# Substitutions in a minibinder against a DUF2250 protein

The target is a DUF2250 domain-containing protein from Thermoplasmatales.

Target sequence: MEDAEIKKKLAMDHQMLMVLEHFQLAKLDYAKNVKIYTSIPQENVEIYIERLYSMELLEKYSGSSVKRTQAKLKKTNEVHKHHTYYELTNKGHYILKDMTEKEYIKYLQVECLKLLVLKRLRKENREKCAKLYDMGLMDKNYEPTSMGLAVVDLARRRQIKIL

Starting minibinder, 71 residues: MSPAIEKLVEKMKETVKKLAESNGGNPSSEETDKAIDELVDILEEAEKLGADDKTQLDVLFNIWTIMQKYQ

A model of the two together, with the target as the first chain:
């Protein structure tokens, strides 16, 4: 799968991106602990991990023991691991660095930018904001996230330079 | 650009300028809210008249800039 297609999939499914980002923090972790830290239901985490593994963004840890020096969110060493542990590949690290406002803006139309700007002034129904929520550009309260604000500011800077 | 849309763009520029000059360059929250309401009305009328994306974004980003600067 091409890198551009991978980045599009991550931009369109913020929960999948959150699962991938978790491994940037944790270094080494397993599905149940991902659920604890992301609050994404474990069955969804497991599906996301399998997708990320198939895209070569995660790889399975083959060691028999897990130490706190390897798994940053682990509180105790584990002499014999009881879970399937995953970690970021080099490709996973690279793709995460590319998930900036420049990537997200490619997938937005004028109507999306209007929603991001005008939501502070208007109440919008959940259906109008669903795409932006799925992309992580709006939060559960349908307010712009930091990435949503960054996308608006990038779009504004591009337009203002033209003026 | 139609003459009607040109008029809306000119009205937008006047609204922005008037706000920036209000109260010695320090507009009140009431003055700011009124200007934003006017710009939202301008955006809605521009949409109704079929203004292109560039024109609509110009109005939208003036709203955004006012929100960031004065609110």

All structures and binding effects described here are computed predictions, and none comes from an experiment.

## Round 1: leucine in place of Asp53

The binder's Asp53, on helix 3, rests against target Val110. What does leucine do there?

Result: A large predicted loss, so the starting sequence remains the working design. The variant cannot be placed reliably on the target. Leucine looks a natural partner for valine, and this contact does not explain the outcome.

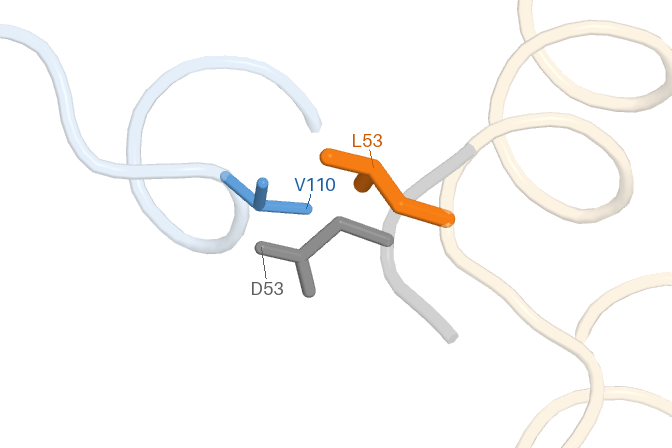
Leucine in place of Asp53 beside target Val110, with the old side chain gray, the new one orange and the target blue. Throughout, dashed lines are the polar contacts of just the one model drawn; the text counts only contacts that most of the models share.

## Round 2: tryptophan in place of Leu43, glutamine in place of Leu60

Binder Leu43, on helix 2, grazes target Lys114 and Leu118, while Leu60, on helix 3, nestles among target Leu113, Lys114, Val117 and Leu118. How does replacing both leucines fare?

Result: Computed binding goes down sharply, and no dependable binding mode emerges. Polar glutamine may suit the greasy patch poorly, or tryptophan may crowd its edge.

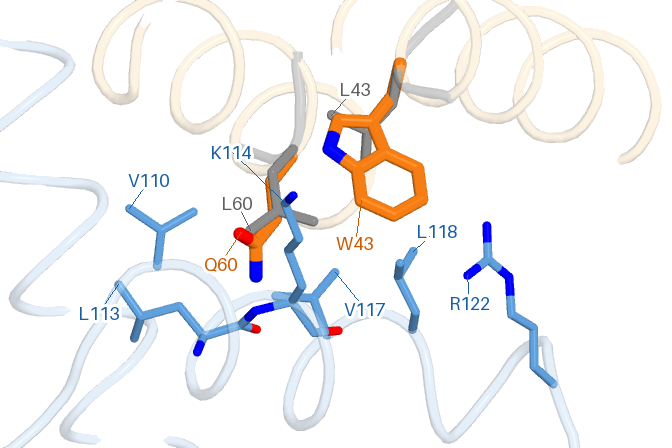
Tryptophan in place of Leu43 and glutamine in place of Leu60, overlaid on the earlier pose near target Lys114, Val117 and Leu118.

## Round 3: glutamine in place of Met67

On binder helix 3, Met67 lies against target Arg120 and Leu121. What follows when it becomes glutamine?

Result: The substitution is predicted to strengthen binding and joins the working design. Gln67 hydrogen-bonds to the backbone of target Val117, and binder Glu44 gains a salt bridge to target Arg120. Glutamine probably helps by offering a polar tip at about methionine's reach.

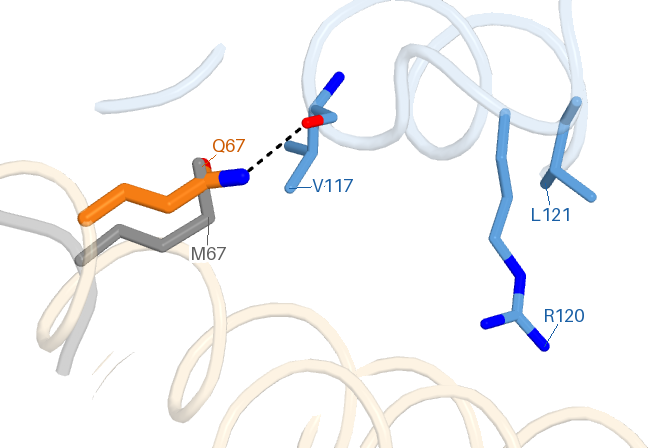
Glutamine in place of Met67, with target Val117, Arg120 and Leu121.

## Round 4: glutamine in place of Glu44, arginine in place of Phe61

Binder Glu44, on helix 2, pairs with target Arg120, and Phe61, on helix 3, covers target Ala155, Arg156 and Gln159. What if one loses its charge and the other acquires one?

Result: The variant underperforms badly in silico, leaving its position uncertain. Glutamine cannot keep the salt bridge, and the new arginine may repel target Arg156.

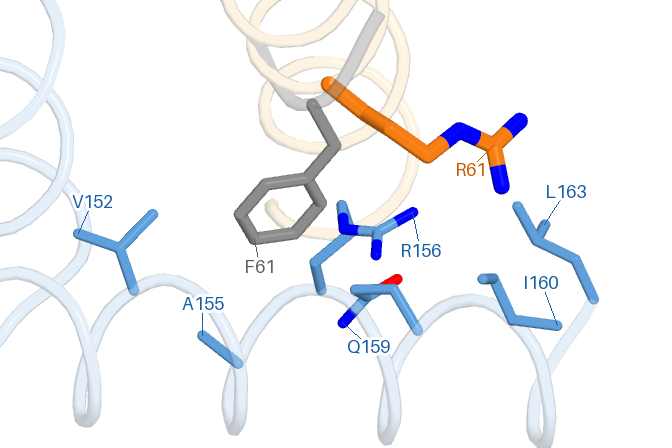
Arginine in place of Phe61, with target Ala155, Arg156 and Gln159.

## Round 5: arginine in place of Leu60

The binder's Leu60 sits among target Leu113, Lys114, Val117 and Leu118. How does arginine compare?

Result: It is predicted to destabilize the complex severely, and no trustworthy arrangement is found. A positive charge is probably costly among hydrophobic side chains and next to a lysine.

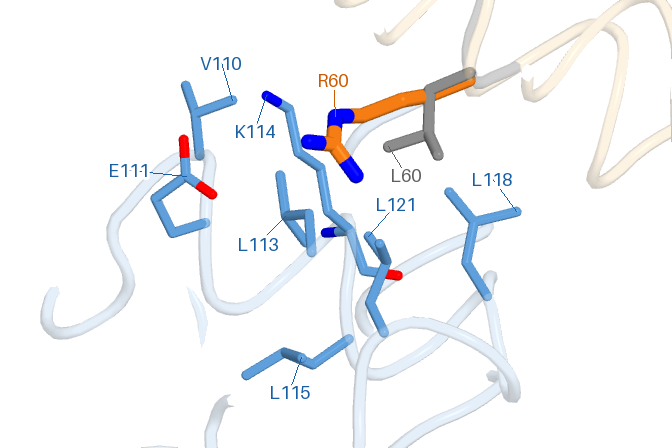
Arginine in place of Leu60, overlaid on the earlier pose near target Leu113, Lys114 and Leu118.

## Round 6: tyrosine in place of Ile63, isoleucine in place of Trp64

On binder helix 3, Ile63 touches target Leu118, and Trp64 spans target Val117, Leu149 and Val152. What happens when the aromatic and branched side chains change places?

Result: A large predicted loss, with no reliable docking. Isoleucine may leave the tryptophan's space underfilled, tyrosine may be too bulky next door, or both.

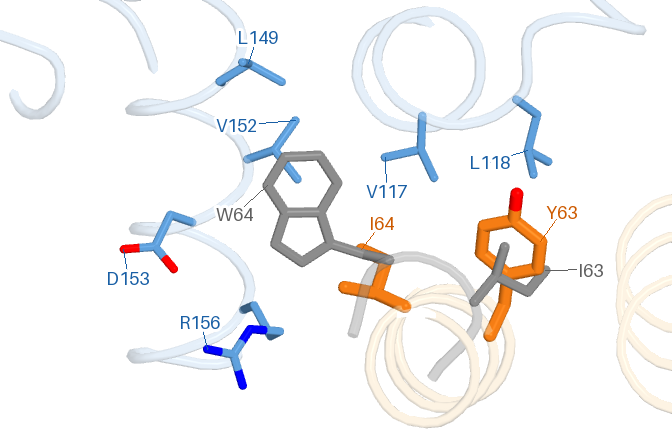
Tyrosine in place of Ile63 and isoleucine in place of Trp64, with target Val117, Leu118, Leu149 and Val152.

## Round 7: proline in place of Val40, leucine in place of Phe61

Binder Val40, on helix 2, leans on target Arg120, while Phe61 meets target Ala155, Arg156 and Gln159. What do proline and leucine bring?

Result: Computed binding goes down. Leu61 keeps the same partners, Pro40 adds target Leu118, and binder Leu43 settles against target Lys114. The extra contacts do not account for a loss, but proline may strain the helix, and leucine offers less surface than a ring.

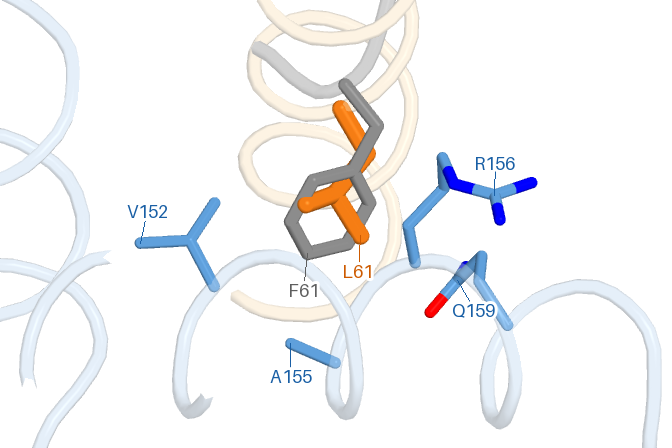
Leucine in place of Phe61, with target Val152, Ala155, Arg156 and Gln159.

## Round 8: leucine in place of both Asp37 and Phe61

Binder Asp37, on helix 2, has no lasting contact with the target, whereas Phe61 lies over target Ala155, Arg156 and Gln159. How does leucine at both sites fare?

Result: The pair is predicted to weaken binding greatly, and the binder's placement becomes doubtful. Leu61 also appears in the milder loss of round 7, so the accompanying substitution seems to matter, though the contacts do not show how.

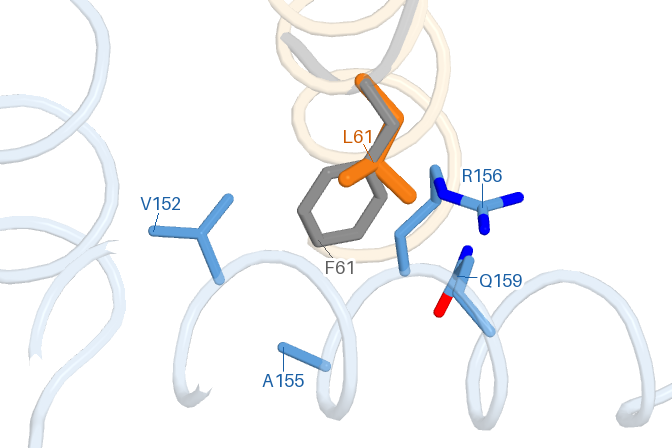
Leucine in place of Phe61, overlaid on the earlier pose near target Ala155, Arg156 and Gln159.

## Round 9: histidine in place of Lys54

Lys54, on binder helix 3, hydrogen-bonds through its backbone to target Gln159. What is the effect of histidine?

Result: Computed binding is essentially unchanged, and the working design keeps lysine. His54 also hydrogen-bonds to target Gln159, which suggests that this link does not need a lysine side chain.

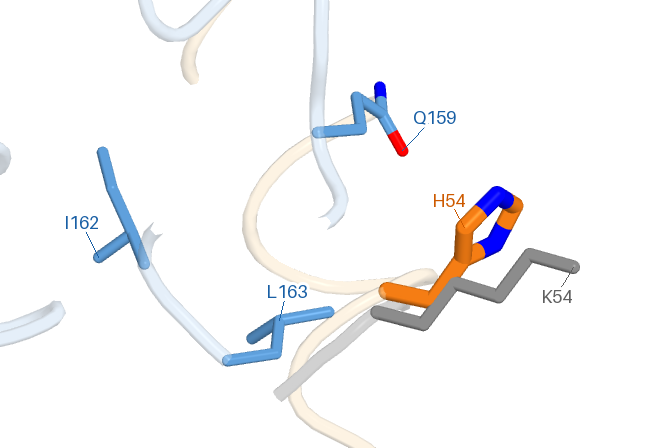
Histidine in place of Lys54, with target Gln159, Ile162 and Leu163.

## Round 10: leucine in place of Lys54, tryptophan in place of Ile63

The backbone of binder Lys54 bonds to target Gln159, and Ile63 contacts target Leu118. What comes of leucine and tryptophan here?

Result: This variant falls far behind in silico, with no credible placement. As in round 6, a large ring at position 63 may crowd the interface, but neither round tests that change alone.

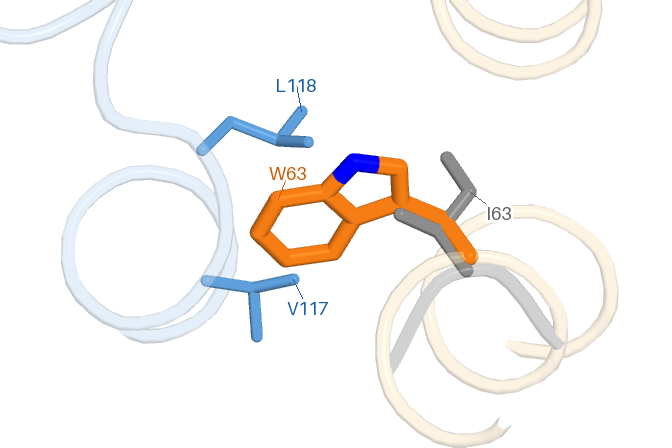
Tryptophan in place of Ile63, overlaid on the earlier pose near target Val117 and Leu118.

## Round 11: valine in place of Asp53, methionine in place of Phe61

Binder Asp53 touches target Val110, and Phe61 rests on target Ala155, Arg156 and Gln159. How do valine and methionine compare?

Result: Computed binding drops steeply, and the complex has no well-defined arrangement. A hydrophobic residue at position 53 again accompanies a loss, and flexible methionine may also be a poor stand-in for a rigid ring.

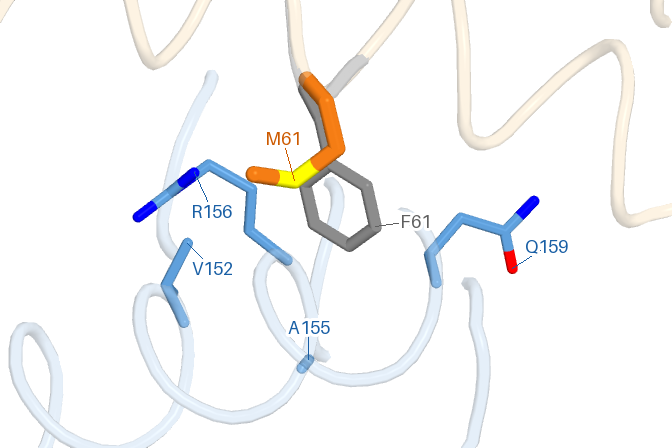
Methionine in place of Phe61, overlaid on the earlier pose near target Ala155, Arg156 and Gln159.

## Round 12: isoleucine in place of Leu60

Binder Leu60 reaches target Leu113, Lys114, Val117 and Leu118. What does its isomer do?

Result: Isoleucine underperforms in silico. It keeps target Lys114 and Val117 but loses Leu113 and Leu118, while binder Val40 and Leu43 pick up target Leu118 and Lys114, respectively. The patch appears to select for leucine's shape as well as its hydrophobicity.

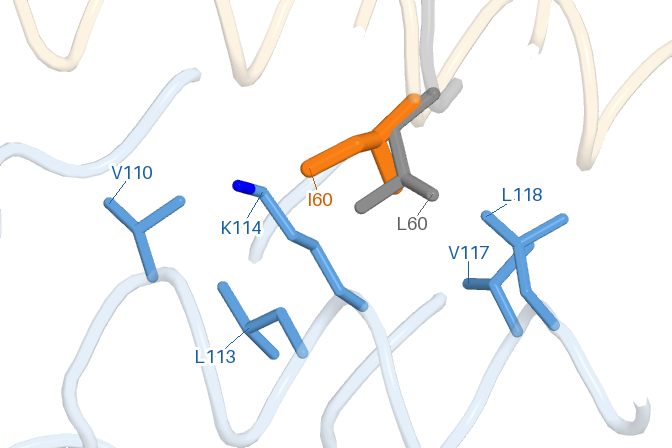
Isoleucine in place of Leu60, with target Leu113, Lys114, Val117 and Leu118.

## Round 13: methionine in place of Gln56

Gln56, on binder helix 3, hydrogen-bonds to target Lys114. What happens with a nonpolar side chain of similar length?

Result: Methionine is predicted to weaken binding. It makes no persistent contact with the target, so the missing hydrogen bond is the likely cost.

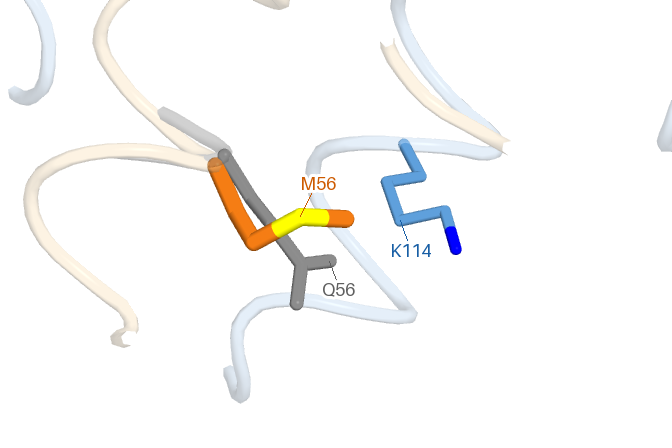
Methionine in place of Gln56, with target Lys114.

## Round 14: asparagine in place of Leu57, tyrosine in place of Trp64

On binder helix 3, Leu57 sits against target Val110, and Trp64 against target Val117, Leu149 and Val152. How does a more polar pair fare?

Result: It is predicted to destabilize the complex greatly. Tyr64 contacts target Val117, Val152 and Arg156 and hydrogen-bonds to Asp153, but Asn57 leaves Val110 and only brushes the target's C-terminal residues. Binder Asp53, Lys54 and Gln56 lose their contacts too, suggesting that this end of the helix slips without its leucine.

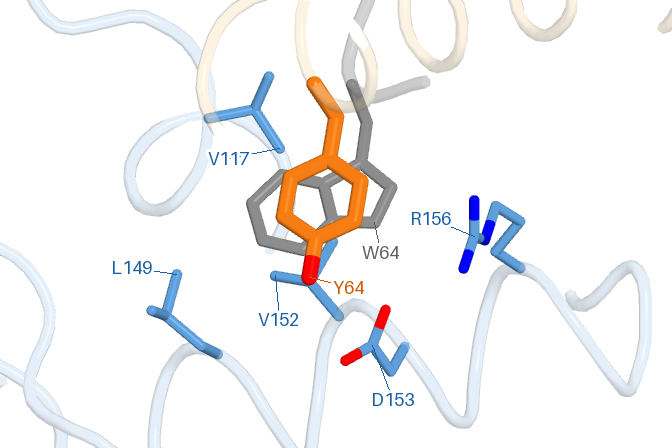
Tyrosine in place of Trp64, with target Val117, Val152, Asp153 and Arg156.

## Round 15: glutamate in place of Asp41, phenylalanine in place of Trp64

Binder Asp41, on helix 2, has no regular partner on the target, while Trp64 covers target Val117, Leu149 and Val152. What do a longer acid and a smaller ring do?

Result: A predicted gain, and both substitutions enter the working design. Phe64 keeps target Val117 and Val152 and trades Leu149 for Asp153 and Arg156. Binder Thr65 gains a hydrogen bond to that arginine, while Glu41 remains unpartnered. The smaller ring may seat the helix better, although neither substitution is tested alone.

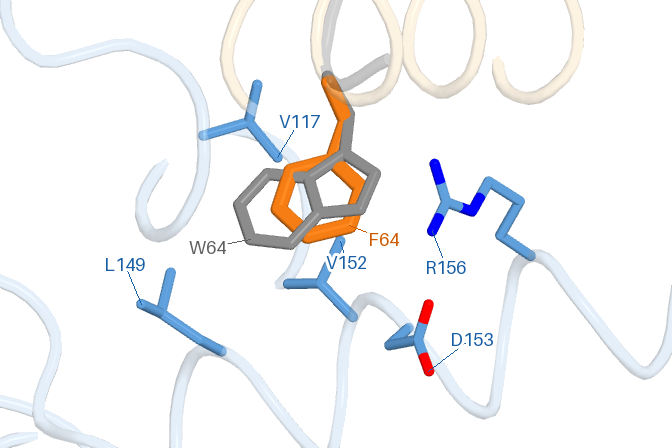
Phenylalanine in place of Trp64, with target Val117, Leu149, Val152, Asp153 and Arg156.

## Round 16: isoleucine in place of Thr65

Thr65, on binder helix 3, now hydrogen-bonds to target Arg156. What if it becomes isoleucine?

Result: Computed binding stays about level, and threonine is retained. Ile65 presses against target Arg156, while binder Phe64 loses touch with it. The new packing may roughly offset what is given up.

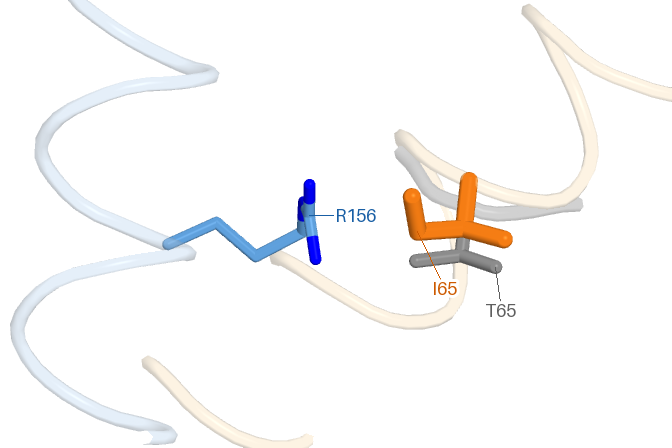
Isoleucine in place of Thr65, with target Arg156.

## Round 17: glycine in place of Lys54, methionine in place of Leu57

Binder Lys54 makes a backbone hydrogen bond to target Gln159, and Leu57 meets target Val110. How do glycine and methionine compare?

Result: No appreciable change is predicted, so the working design stands. Gly54 keeps the backbone bond, and Met57 touches target Val110 and Lys114. Unlike asparagine, methionine plausibly preserves the hydrophobic support at position 57.

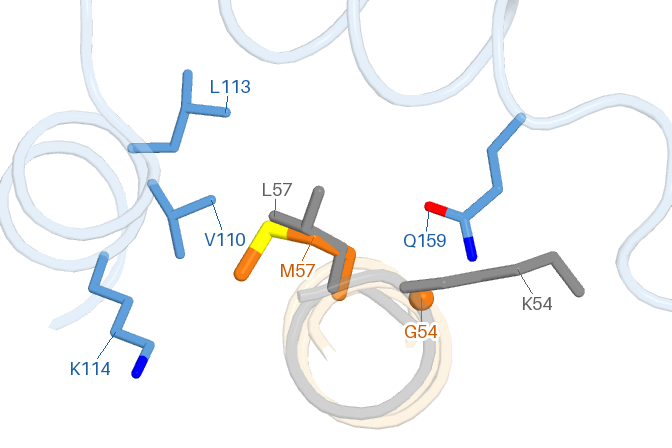
Glycine in place of Lys54 and methionine in place of Leu57, with target Val110, Lys114 and Gln159.

## Round 18: glutamine in place of Leu43, aspartate in place of Gln56

Binder Leu43 skims target Leu118, and Gln56 hydrogen-bonds to target Lys114. What follows from an amide at the first site and an acid at the second?

Result: A large predicted loss. Gln43 only grazes target Lys114 and Leu118, and Asp56 finds no stable partner. Binder Asp53, Lys54 and Phe64 also lose target Val110, Gln159 and Arg156, respectively. Aspartate may be too short to reach the lysine despite its complementary charge, and removing Leu43 may disturb the binder's own packing.

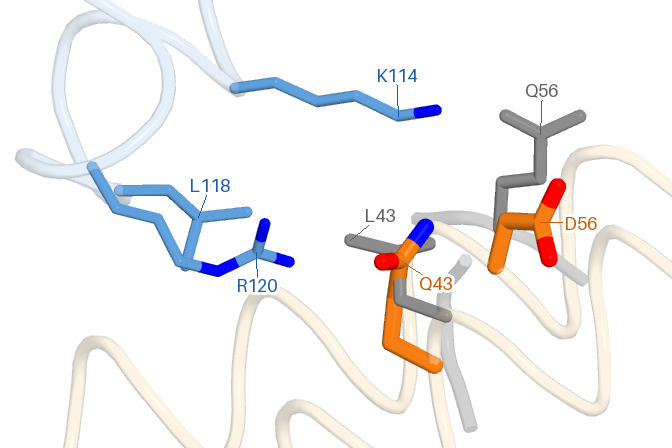
Glutamine in place of Leu43 and aspartate in place of Gln56, with target Lys114, Leu118 and Arg120.

## Round 19: glutamine in place of Leu60, lysine in place of Gln67

Binder Leu60 lies among target Leu113, Lys114, Val117 and Leu118, and Gln67 bonds to the backbone of that valine. What happens when both change?

Result: Computed binding goes down heavily, with no convincing docked structure. Every replacement tried for Leu60 accompanies a loss, making Gln60 a likely cause, though Lys67 may contribute.

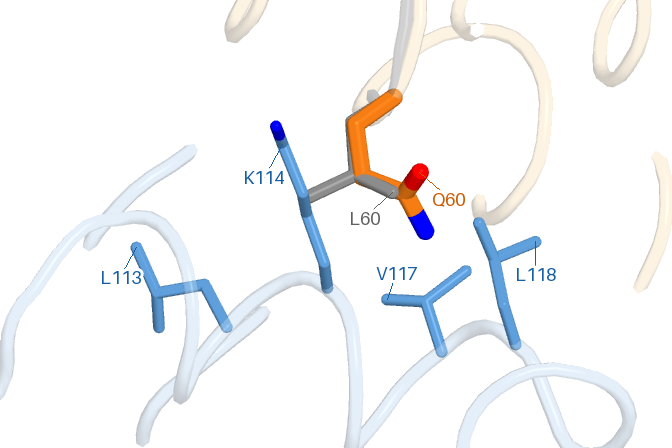
Glutamine in place of Leu60, overlaid on the earlier pose near target Leu113, Lys114, Val117 and Leu118.

## Which design is best overall?

The working design from round 15 is best, with a confidently modelled interface and a large predicted gain over the start. It carries glutamate in place of Asp41, phenylalanine in place of Trp64 and glutamine in place of Met67.

Final sequence: MSPAIEKLVEKMKETVKKLAESNGGNPSSEETDKAIDELVEILEEAEKLGADDKTQLDVLFNIFTIQQKYQ

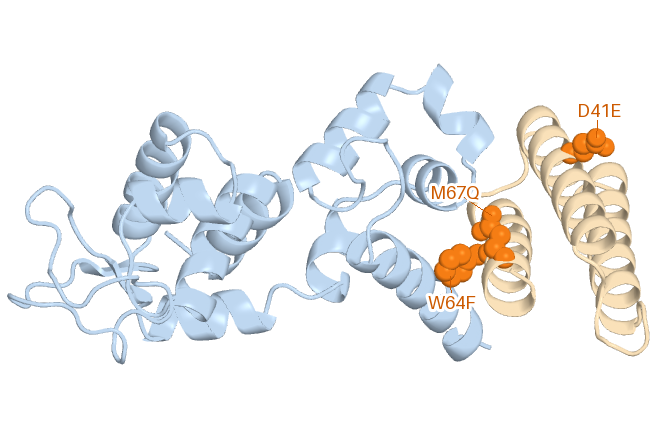
The final complex, with the target pale blue, the binder pale orange and side chains that differ from the start as orange spheres.

## What does this target want from a binder?

The predictions favor a closely fitted hydrophobic face on binder helix 3. Leucine at position 60 fits among target Leu113, Lys114, Val117 and Leu118. Phenylalanines at 61 and 64 cover the area around target Val152 and Arg156, isoleucine at 63 meets target Val117 and Leu118, and leucine or methionine at 57 covers target Val110.

Around this face, they favor polar side chains with enough reach: Gln56 for target Lys114 and Gln67 for the backbone of target Val117. Binder Asp53 is worth keeping, though its role is unexplained, while positions 54 and 65 allow some variety. Binder Glu47 and Asp58 bond to target Lys114 and Gln159, respectively, but their importance is untested.

The predictions argue against charge or altered branching at binder position 60 and hydrophobic replacements at 53 or 56. On the weaker evidence of paired substitutions, they also disfavor polar residues at 57 or 60, large rings at 63, and nonaromatic residues at 61 or 64.